# Shaping an antibody against an HMA domain

Let's begin with an arginine. It sits in a loop of our target, an HMA domain-containing protein from the Bacteroidota/Chlorobiota group, and both chains of our antibody Fv reach it. Nothing here is measured in a lab: structures and outcomes alike are computed predictions.

Our target: MEVFVFKTNIYRLNHLEKLKPVINNHKGIQAWSVDLQDIDKVLRVEAELSSPAEIIHLVNKAGFYCEELPD

Our starting antibody: VH: QVQLVQSGGGLVKPGGSLRLSCAASGFTDNYNPMSWIRQAPGKGLEWVSDILENGAFIEYADFVKGRLTISRDNVKNSMYLHMNSLRVEDTAVYYCARYEGHGLVWGQGTLVTVSA VL: EIVMTQSPGTLSLSPGETATLSCRASQMLINNLFAWYQQRRGQAPRLLIYGVSKRATDTPDRFRGSGSGTDFILTISRLEPEDFAVYYCQYNEYNSYTFGQGTKLEIK

Here is the predicted structure of the unmutated complex.
């Protein structure tokens, strides 16, 4: 289990609704959340993945900016 | 110290067209959403449109009905509102806004007057 | 659609007094998406309070936000001349911003 955190431009509820099916269909992702109050709109993902690259790809495919944040 | 500087307003007749411009500076990121919000004389604030990216996550208020088009140019750090088929009830100060930190930072406003 | 109704429409007070401004929503709101904006005469609005109760940068501590659900309050203690302005509640709705109609705080 790894925890990945990302800066995003997900700032509204309809953005979350667009992201949900893309992330929820991925078998390696166990849990996720977006903090709309955070200035970085932090996406937090708990996953059985070796790197953040696959998550970044999913978020970009949904139409959003995604950049891994340092721990 | 994000700054939004607006231009392009004026007086037009009903059915006329205008392009409003909003130039942004002092920001650290190119992906924050931008908005148009208007205020008719003596009235409250009314959201008009949002843009996150050209071609993605563009939203309009119902009253727009295809007459106004938002666009964004990240090379010029600018946002535009293309206004067509203008009506007297479109008379307002038009603010551009950019989401920064915990809420909106606003430009100085541009007056659009639609009068016969 | 969510409607936010502010009361009173106009509040007439003197410097040094305490103002209480109300915003009521037609349905339950998510507190993290609720904010207050101040608009002084001839100026653009500015963010005052976000997340119901958190003061934006440069918001004096005499400004206090409270409430939850459908009922929200902005309290301004020890009114200063610059506080006489119009105040808007705002919600970041599903795909839009919704504003209340505003409360004008004017000097008596």
């Amino acid at each position: 289990m790894e925890v990945f955190v990302f800066k995003t431009n997900i700032y509204r509820l309809n953005h979350l609704e667009k992201l949900k099916p893309v992330i929820n269909n991925h078998k390696g992702i166990q849990a996720w959340s977006v903090d709309l109050q955070d200035i970085d709109k932090v996406l937090r993902v708990e996953a059985e993945l070796s790197s953040p690259a696959e998550i970044i790809h999913l978020v970009n495919k949904a139409g959003f900016y995604c950049e891994e944040l340092p721990d | 110290q994000v700054q939004l500087v607006q231009s392009g307003g004026g007086l037009v007749k009903p059915g006329g067209s205008l392009r409003l411009s909003c130039a942004a500076s002092g920001f650290t990121d190119n992906y924050n959403p931008m908005s148009w919000i208007r205020q008719a004389p003596g009235k409250g604030l009314e959201w008009v449109s949002d843009i996150l990216e050209n071609g993605a996550f563009i939203e309009y208020a119902d009253f727009v009905k295809g007459r106004l088009t938002i666009s964004r140019d990240n090379v010029k750090n600018s946002m535009y509102l293309h206004m067509n088929s203008l009506r007297v009830e479109d008379t307002a100060v038009y603010y551009c806004a950019r989401y920064e930190g915990h809420g909106l930072v606003w430009g100085q406003g541009t007056l659009v007057t639609v009068s016969a | 659609e969510i409607v936010m109704t502010q009361s009173p429409g106009t509040l007439s007070l003197s410097p040094g007094e305490t103002a209480t401004l109300s915003c009521r929503a037609s349905q339950m709101l998510i507190n993290n998406l609720f904010a207050w904006y101040q608009q002084r005469r001839g100026q653009a609005p500015r963010l005052l309070i976000y997340g119901v109760s958190k003061r934006a940068t440069d918001t004096p501590d005499r400004f206090r936000g409270s409430g939850s659900g459908t009922d929200f309050i902005l309290t301004i203690s020890r009114l200063e001349p610059e506080d006489f302005a119009v105040y808007y509640c705002q919600y970041n709705e599903y795909n839009s911003y919704t504003f209340g109609q505003g409360t004008k705080l004017e000097i008596k």

Numbering is sequential along each chain, which makes that arginine Arg12.

## 1. Light-chain positions 93 and 97

In CDR-L3 we put serine in place of Glu93, which grazes target Arg12, and tryptophan in place of Tyr97, which rests against it. The predicted effect on binding, judged against the starting design, is an improvement.

Ser93 stays peripheral, while Trp97 meets both target Tyr11 and Arg12. The larger ring plausibly covers this loop better, though either change could be responsible. Both carry forward into the current lead.

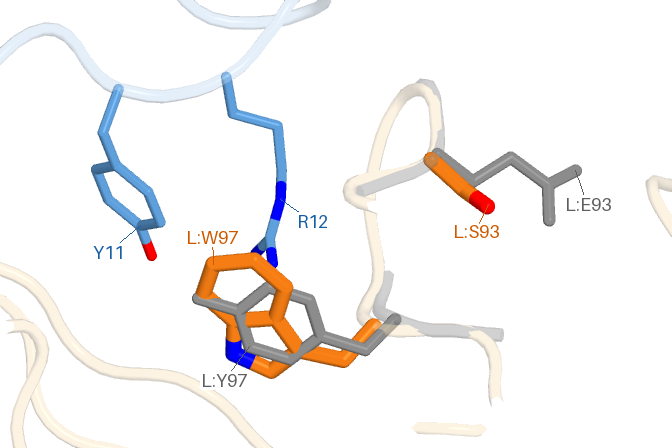
Light-chain Trp97 and Ser93 by target Tyr11 and Arg12, with old side chains gray, new ones orange and target residues blue. Here and below, any dashes link polar atoms that lie close in one sampled model; the discussion ignores those that don't recur across predictions.

## 2. Heavy-chain 53, light-chain 32 and 52

Next comes glutamine in place of heavy-chain Glu53, which skims target Asn9 and Tyr65. The light chain takes valine in place of Asn32, which touches target Gln37, and alanine in place of Val52, which has no steady contact. Compared with the current lead, this variant's predicted binding is better.

Gln53 hydrogen-bonds to target Asn9 and the Gly63 backbone, and Val32 adds target Leu36. An amide can donate hydrogen bonds where a carboxylate cannot, which may contribute. We keep all three changes.

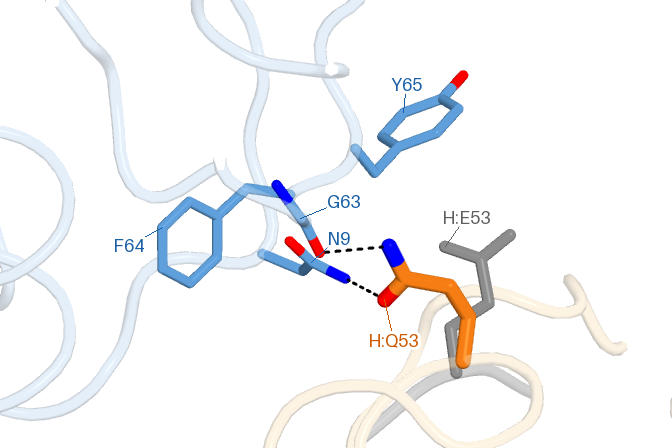
Glutamine in place of heavy-chain Glu53, with target Asn9, Gly63 and Tyr65.

## 3. Heavy-chain positions 52 and 99

Here we have methionine in place of both Leu52, which lies against target Tyr11, His15 and Phe64, and Tyr99, which meets target Tyr11 and Lys41. The modelled hold is neither tighter nor looser.

Met52 keeps leucine's partners and adds target Asn9; Met99 retains only Tyr11. Flexible nonpolar side chains seem adequate, though opposing effects could cancel. The current lead stays.

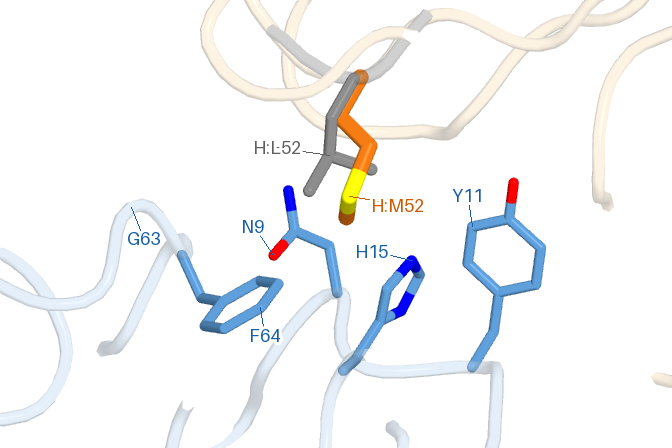
Methionine in place of heavy-chain Leu52, with target Asn9, Tyr11, His15 and Phe64.

## 4. Heavy-chain positions 29 and 57

Now take phenylalanine in place of Asp29, currently without a steady partner, and isoleucine in place of Phe57, which contacts target His15, Lys18 and Phe64. In predicted binding, this design is superior to the current lead.

Phe29 makes no lasting contact. Ile57 settles against target Lys18, Gly63 and Phe64, while heavy-chain Gln53 gains packing against Phe64 and Tyr65. Perhaps the smaller side chain lets CDR-H2 sit closer, but we cannot separate the changes. Both carry forward.

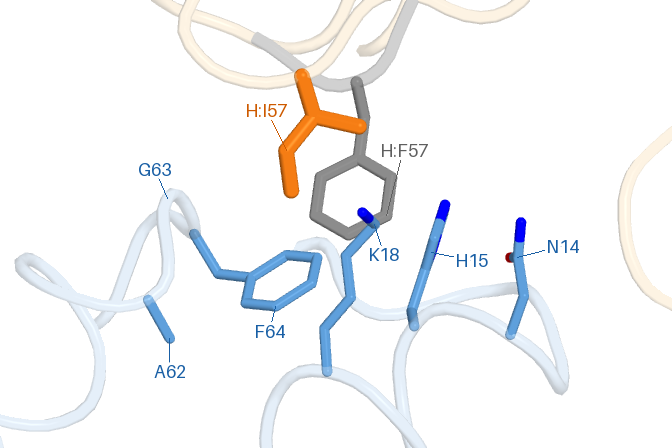
Isoleucine in place of heavy-chain Phe57, with target His15, Lys18, Gly63 and Phe64.

## 5. Heavy-chain 30 and 101, light-chain 94

The heavy chain takes glutamate in place of Asn30, which brushes target Tyr65, and tyrosine in place of Gly101, whose backbone hydrogen-bonds to target Lys41. We add proline in place of light-chain Tyr94, which lies along target Leu13, Asn14 and Glu17. So changed, the antibody is expected to bind far less strongly.

Glu30 sits free, and Tyr101 adds target Ile39. Pro94 keeps a backbone bond to Asn14 but packs only against Leu13, so uncovering the target's helix may be part of the cost.

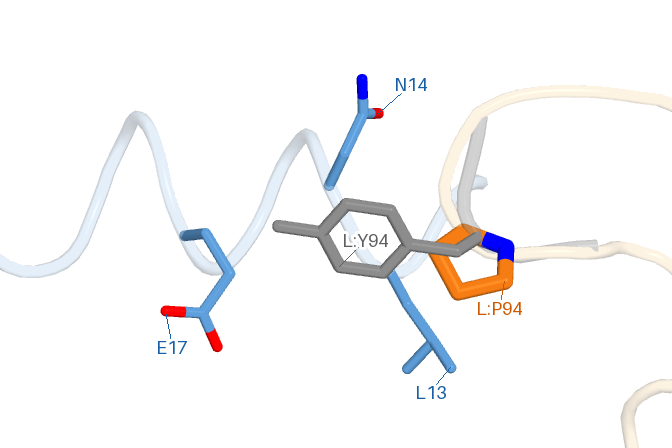
Proline in place of light-chain Tyr94, with target Leu13, Asn14 and Glu17.

## 6. Heavy-chain positions 33 and 53

Consider glutamate in place of Pro33, which touches target Asn9 and Tyr11, and asparagine in place of Gln53, which spans target Asn9 and Gly63 through Tyr65. Assessed for binding, the variant is predicted to hold less strongly than the current lead.

Glu33 bonds to target Tyr11, His15 and Arg12, but heavy-chain Asp50 and Leu52 lose Tyr11, and the shorter Asn53 keeps only Gly63. The new polar contacts may not repay those displaced.

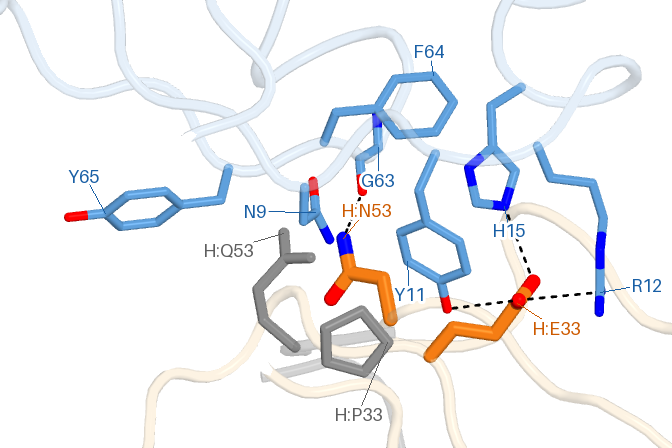
Heavy-chain Glu33 and Asn53, with target Asn9, Tyr11, Arg12, His15 and Gly63.

## 7. Heavy-chain positions 52 and 99

We put glutamate in place of Leu52, amid target Tyr11, His15 and Phe64, and phenylalanine in place of Tyr99, beside target Tyr11 and Lys41. The computed effect on binding, against the current lead, is a large reduction.

Phe99 preserves its contacts. Glu52 trades packing for hydrogen bonds to Tyr11 and His15. Stripping water from a charge among these rings is probably expensive.

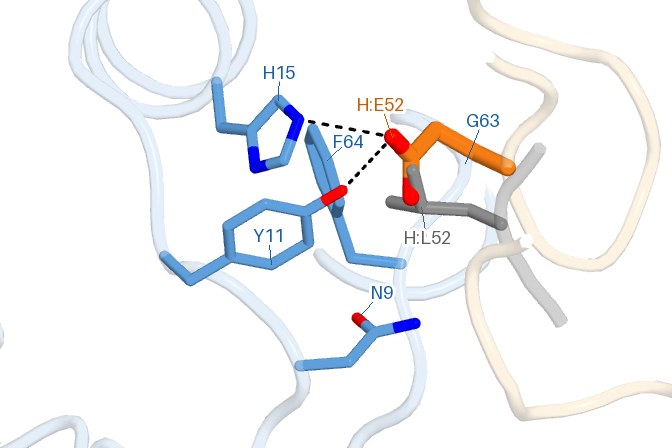
Glutamate in place of heavy-chain Leu52, with target Tyr11, His15 and Phe64.

## 8. Heavy-chain 30 and 101, light-chain 33

The heavy chain gets aspartate in place of Asn30, near target Tyr65, and glutamate in place of Gly101, the backbone partner of target Lys41. Lysine goes in place of light-chain Leu33, against target Leu13. Set beside the current lead, this variant's modelled binding is far worse.

Asp30 has no steady partner, and Lys33 still meets Leu13. Glu101 touches target Ile39 but drops the Lys41 bond, while heavy-chain His102 loses its bond to target Gln37, suggesting a disturbed CDR-H3.

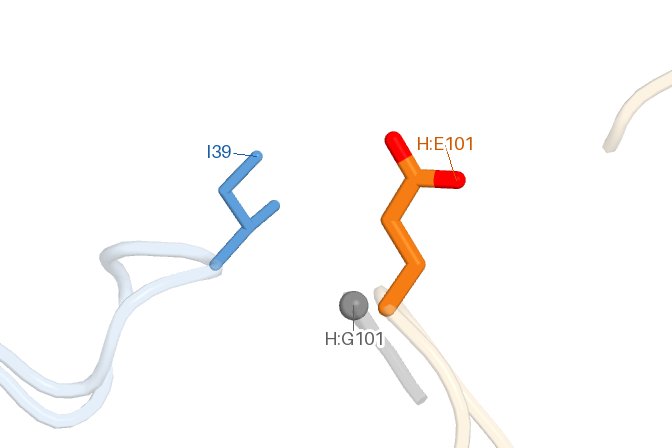
Glutamate in place of heavy-chain Gly101, with target Ile39.

## 9. Heavy-chain 31, light-chain 95

Heavy-chain Tyr31 lies against target Lys7 and Tyr65, hydrogen-bonding to Lys7 and, through its backbone, Asn9. We try histidine in its place, with tyrosine in place of light-chain Asn95, which grazes target Arg12 and Asn14. The predicted hold is much looser.

Tyr95 rests on Asn14, but His31 retains only Tyr65. The smaller ring probably cannot span this patch.

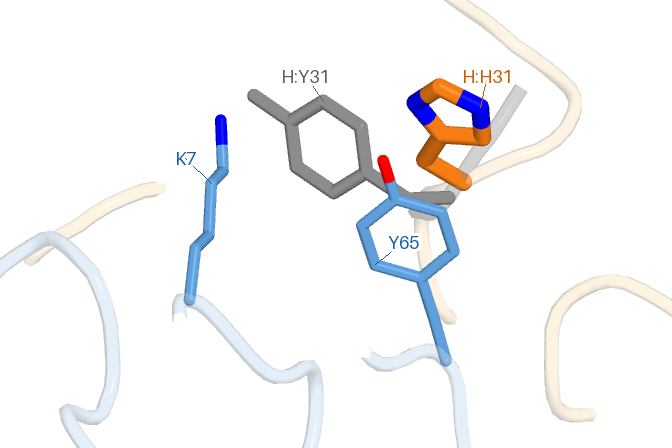
Histidine in place of heavy-chain Tyr31, with target Lys7 and Tyr65.

## 10. Heavy-chain 31, light-chain 93

Now aspartate goes in place of heavy-chain Tyr31, partner to target Lys7, Asn9 and Tyr65, and tyrosine in place of light-chain Ser93, at the edge of target Arg12. In expected binding, this design is far inferior to the current lead.

You might anticipate a salt bridge to Lys7, yet Asp31 touches only Tyr65, and Tyr93 finds no stable partner. Charge apparently cannot substitute for tyrosine's reach.

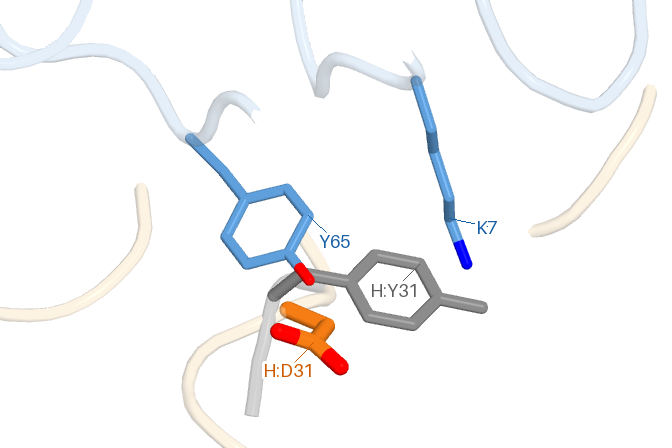
Aspartate in place of heavy-chain Tyr31, with target Lys7 and Tyr65.

## 11. Heavy-chain 31, light-chain 92

This design pairs histidine in place of that same heavy-chain Tyr31 with proline in place of light-chain Asn92, which hydrogen-bonds to target Arg12 and the Tyr11 backbone. With these changes, the antibody is predicted to bind far less strongly.

The modelled complex is too uncertain for its contacts to tell us why.

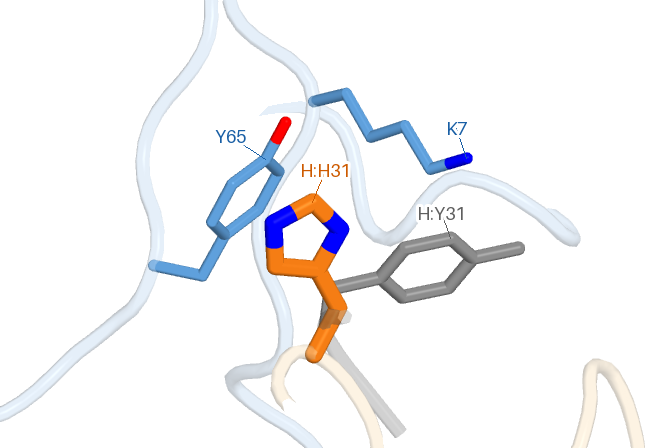
Histidine in place of heavy-chain Tyr31, with target Lys7 and Tyr65.

## 12. Heavy-chain 33 and 52, light-chain 51

The heavy chain takes isoleucine in place of Pro33 and glycine in place of Leu52, both neighbors of target Tyr11. Proline goes in place of light-chain Gly51, which skims target Gln37. On computed binding, the variant holds less strongly than the current lead.

Neither Gly52 nor Pro51 keeps steady contact. Ile33 takes over leucine's target partners, Tyr11, His15 and Phe64, but hydrogen bonds to Tyr11 and Asn9 disappear nearby, so the compensation looks incomplete.

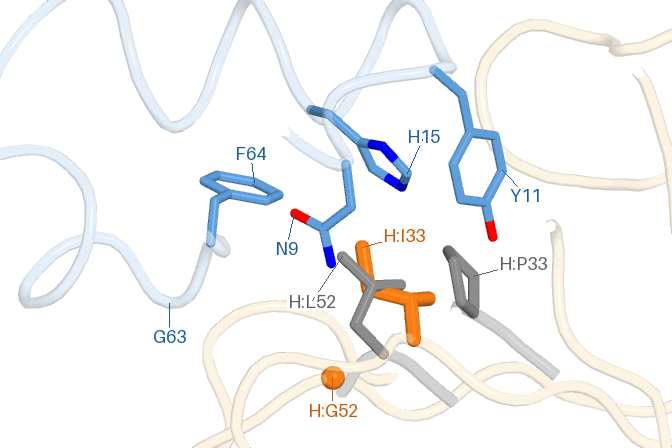
Heavy-chain Ile33 and Gly52, with target Asn9, Tyr11, His15 and Phe64.

## 13. Heavy-chain 52, light-chain 33 and 96

We put tyrosine in place of heavy-chain Leu52, among those same target rings. The light chain gets methionine in place of Leu33, against target Leu13, and isoleucine in place of Ser96, which brushes target Arg12. The predicted effect on binding, relative to the current lead, is a steep reduction.

Tyr52 engages only target His15, Met33 shifts to Arg12, and Ile96 stays marginal. Tyrosine may be too bulky for leucine's niche.

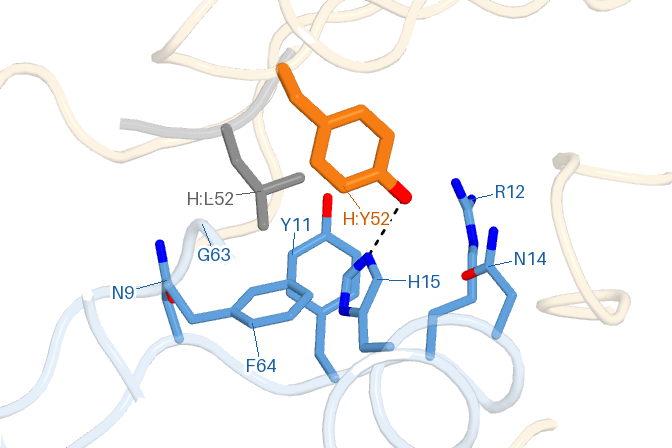
Tyrosine in place of heavy-chain Leu52, with target Tyr11, His15 and Phe64.

## 14. Heavy-chain 53, light-chain 96

Here is tryptophan in place of heavy-chain Gln53, which hydrogen-bonds to target Asn9 and Gly63, and arginine in place of light-chain Ser96, near target Arg12. Weighed against the current lead, its computed binding is worse.

Arg96 hardly engages. Trp53 lies against target Asn60, Phe64 and Tyr65 without glutamine's hydrogen bonds, which extra surface seemingly does not replace.

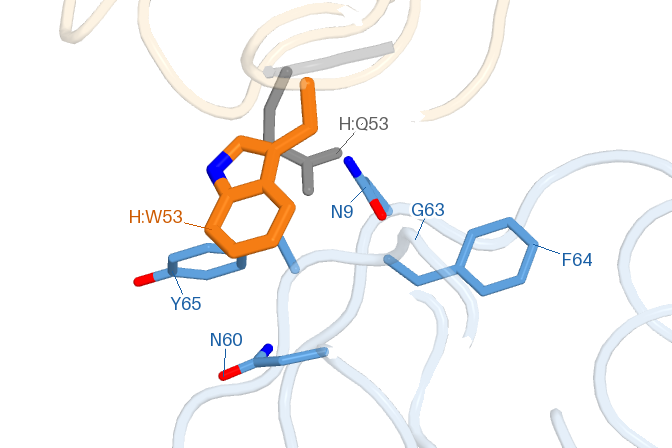
Tryptophan in place of heavy-chain Gln53, with target Asn9, Asn60, Phe64 and Tyr65.

## 15. Heavy-chain 33, light-chain 92

Take leucine in place of heavy-chain Pro33, against target Asn9 and Tyr11, and valine in place of light-chain Asn92, bonded to target Tyr11 and Arg12. The modelled hold is looser.

Leu33 keeps only Tyr11, and Val92 merely leans on Arg12. Valine's side chain cannot hydrogen-bond, which may account for some of the loss.

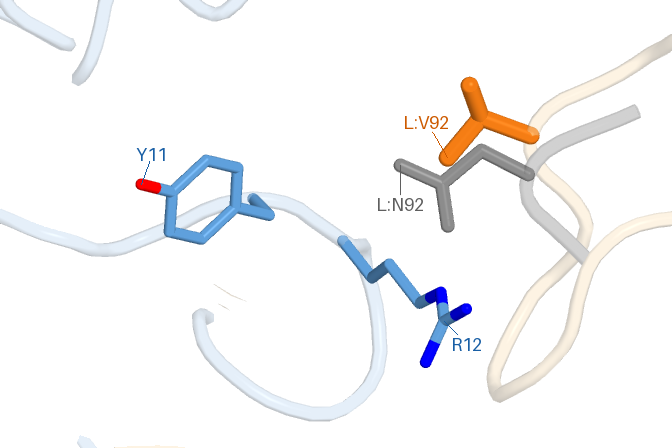
Valine in place of light-chain Asn92, with target Tyr11 and Arg12.

## What this target wants

The best design combines the changes from designs 1, 2 and 4. Its interface is confidently modelled, and it is predicted to bind far better than the start.

Its sequence: VH: QVQLVQSGGGLVKPGGSLRLSCAASGFTFNYNPMSWIRQAPGKGLEWVSDILQNGAIIEYADFVKGRLTISRDNVKNSMYLHMNSLRVEDTAVYYCARYEGHGLVWGQGTLVTVSA VL: EIVMTQSPGTLSLSPGETATLSCRASQMLINVLFAWYQQRRGQAPRLLIYGASKRATDTPDRFRGSGSGTDFILTISRLEPEDFAVYYCQYNSYNSWTFGQGTKLEIK

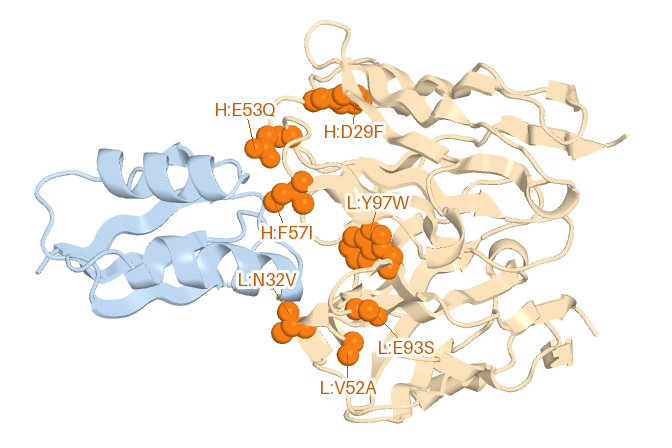
The whole final complex, target pale blue and antibody pale orange, with side chains that differ from the start as orange spheres.

Because changes always come in groups, our lessons about single positions are inferences. Around target Tyr11 and Arg12, the predictions favor acids at heavy-chain 50 and 59, a hydrogen-bonding amide at light-chain 92 and a broad aromatic at light-chain 97. Near target Phe64, they favor medium-sized nonpolar side chains at heavy-chain 52 and 57, with glutamine at 53. Tyrosines at heavy-chain 31 and light-chain 94 cover the flanks, and proline at heavy-chain 33 and glycine at heavy-chain 101 look worth keeping.

They disfavor shrinking those tyrosines, replacing those amides with nonpolar groups, and putting an acid, an aromatic ring or glycine at heavy-chain 52. Above all, they favor new contacts that leave the existing hydrogen bonds and packing intact.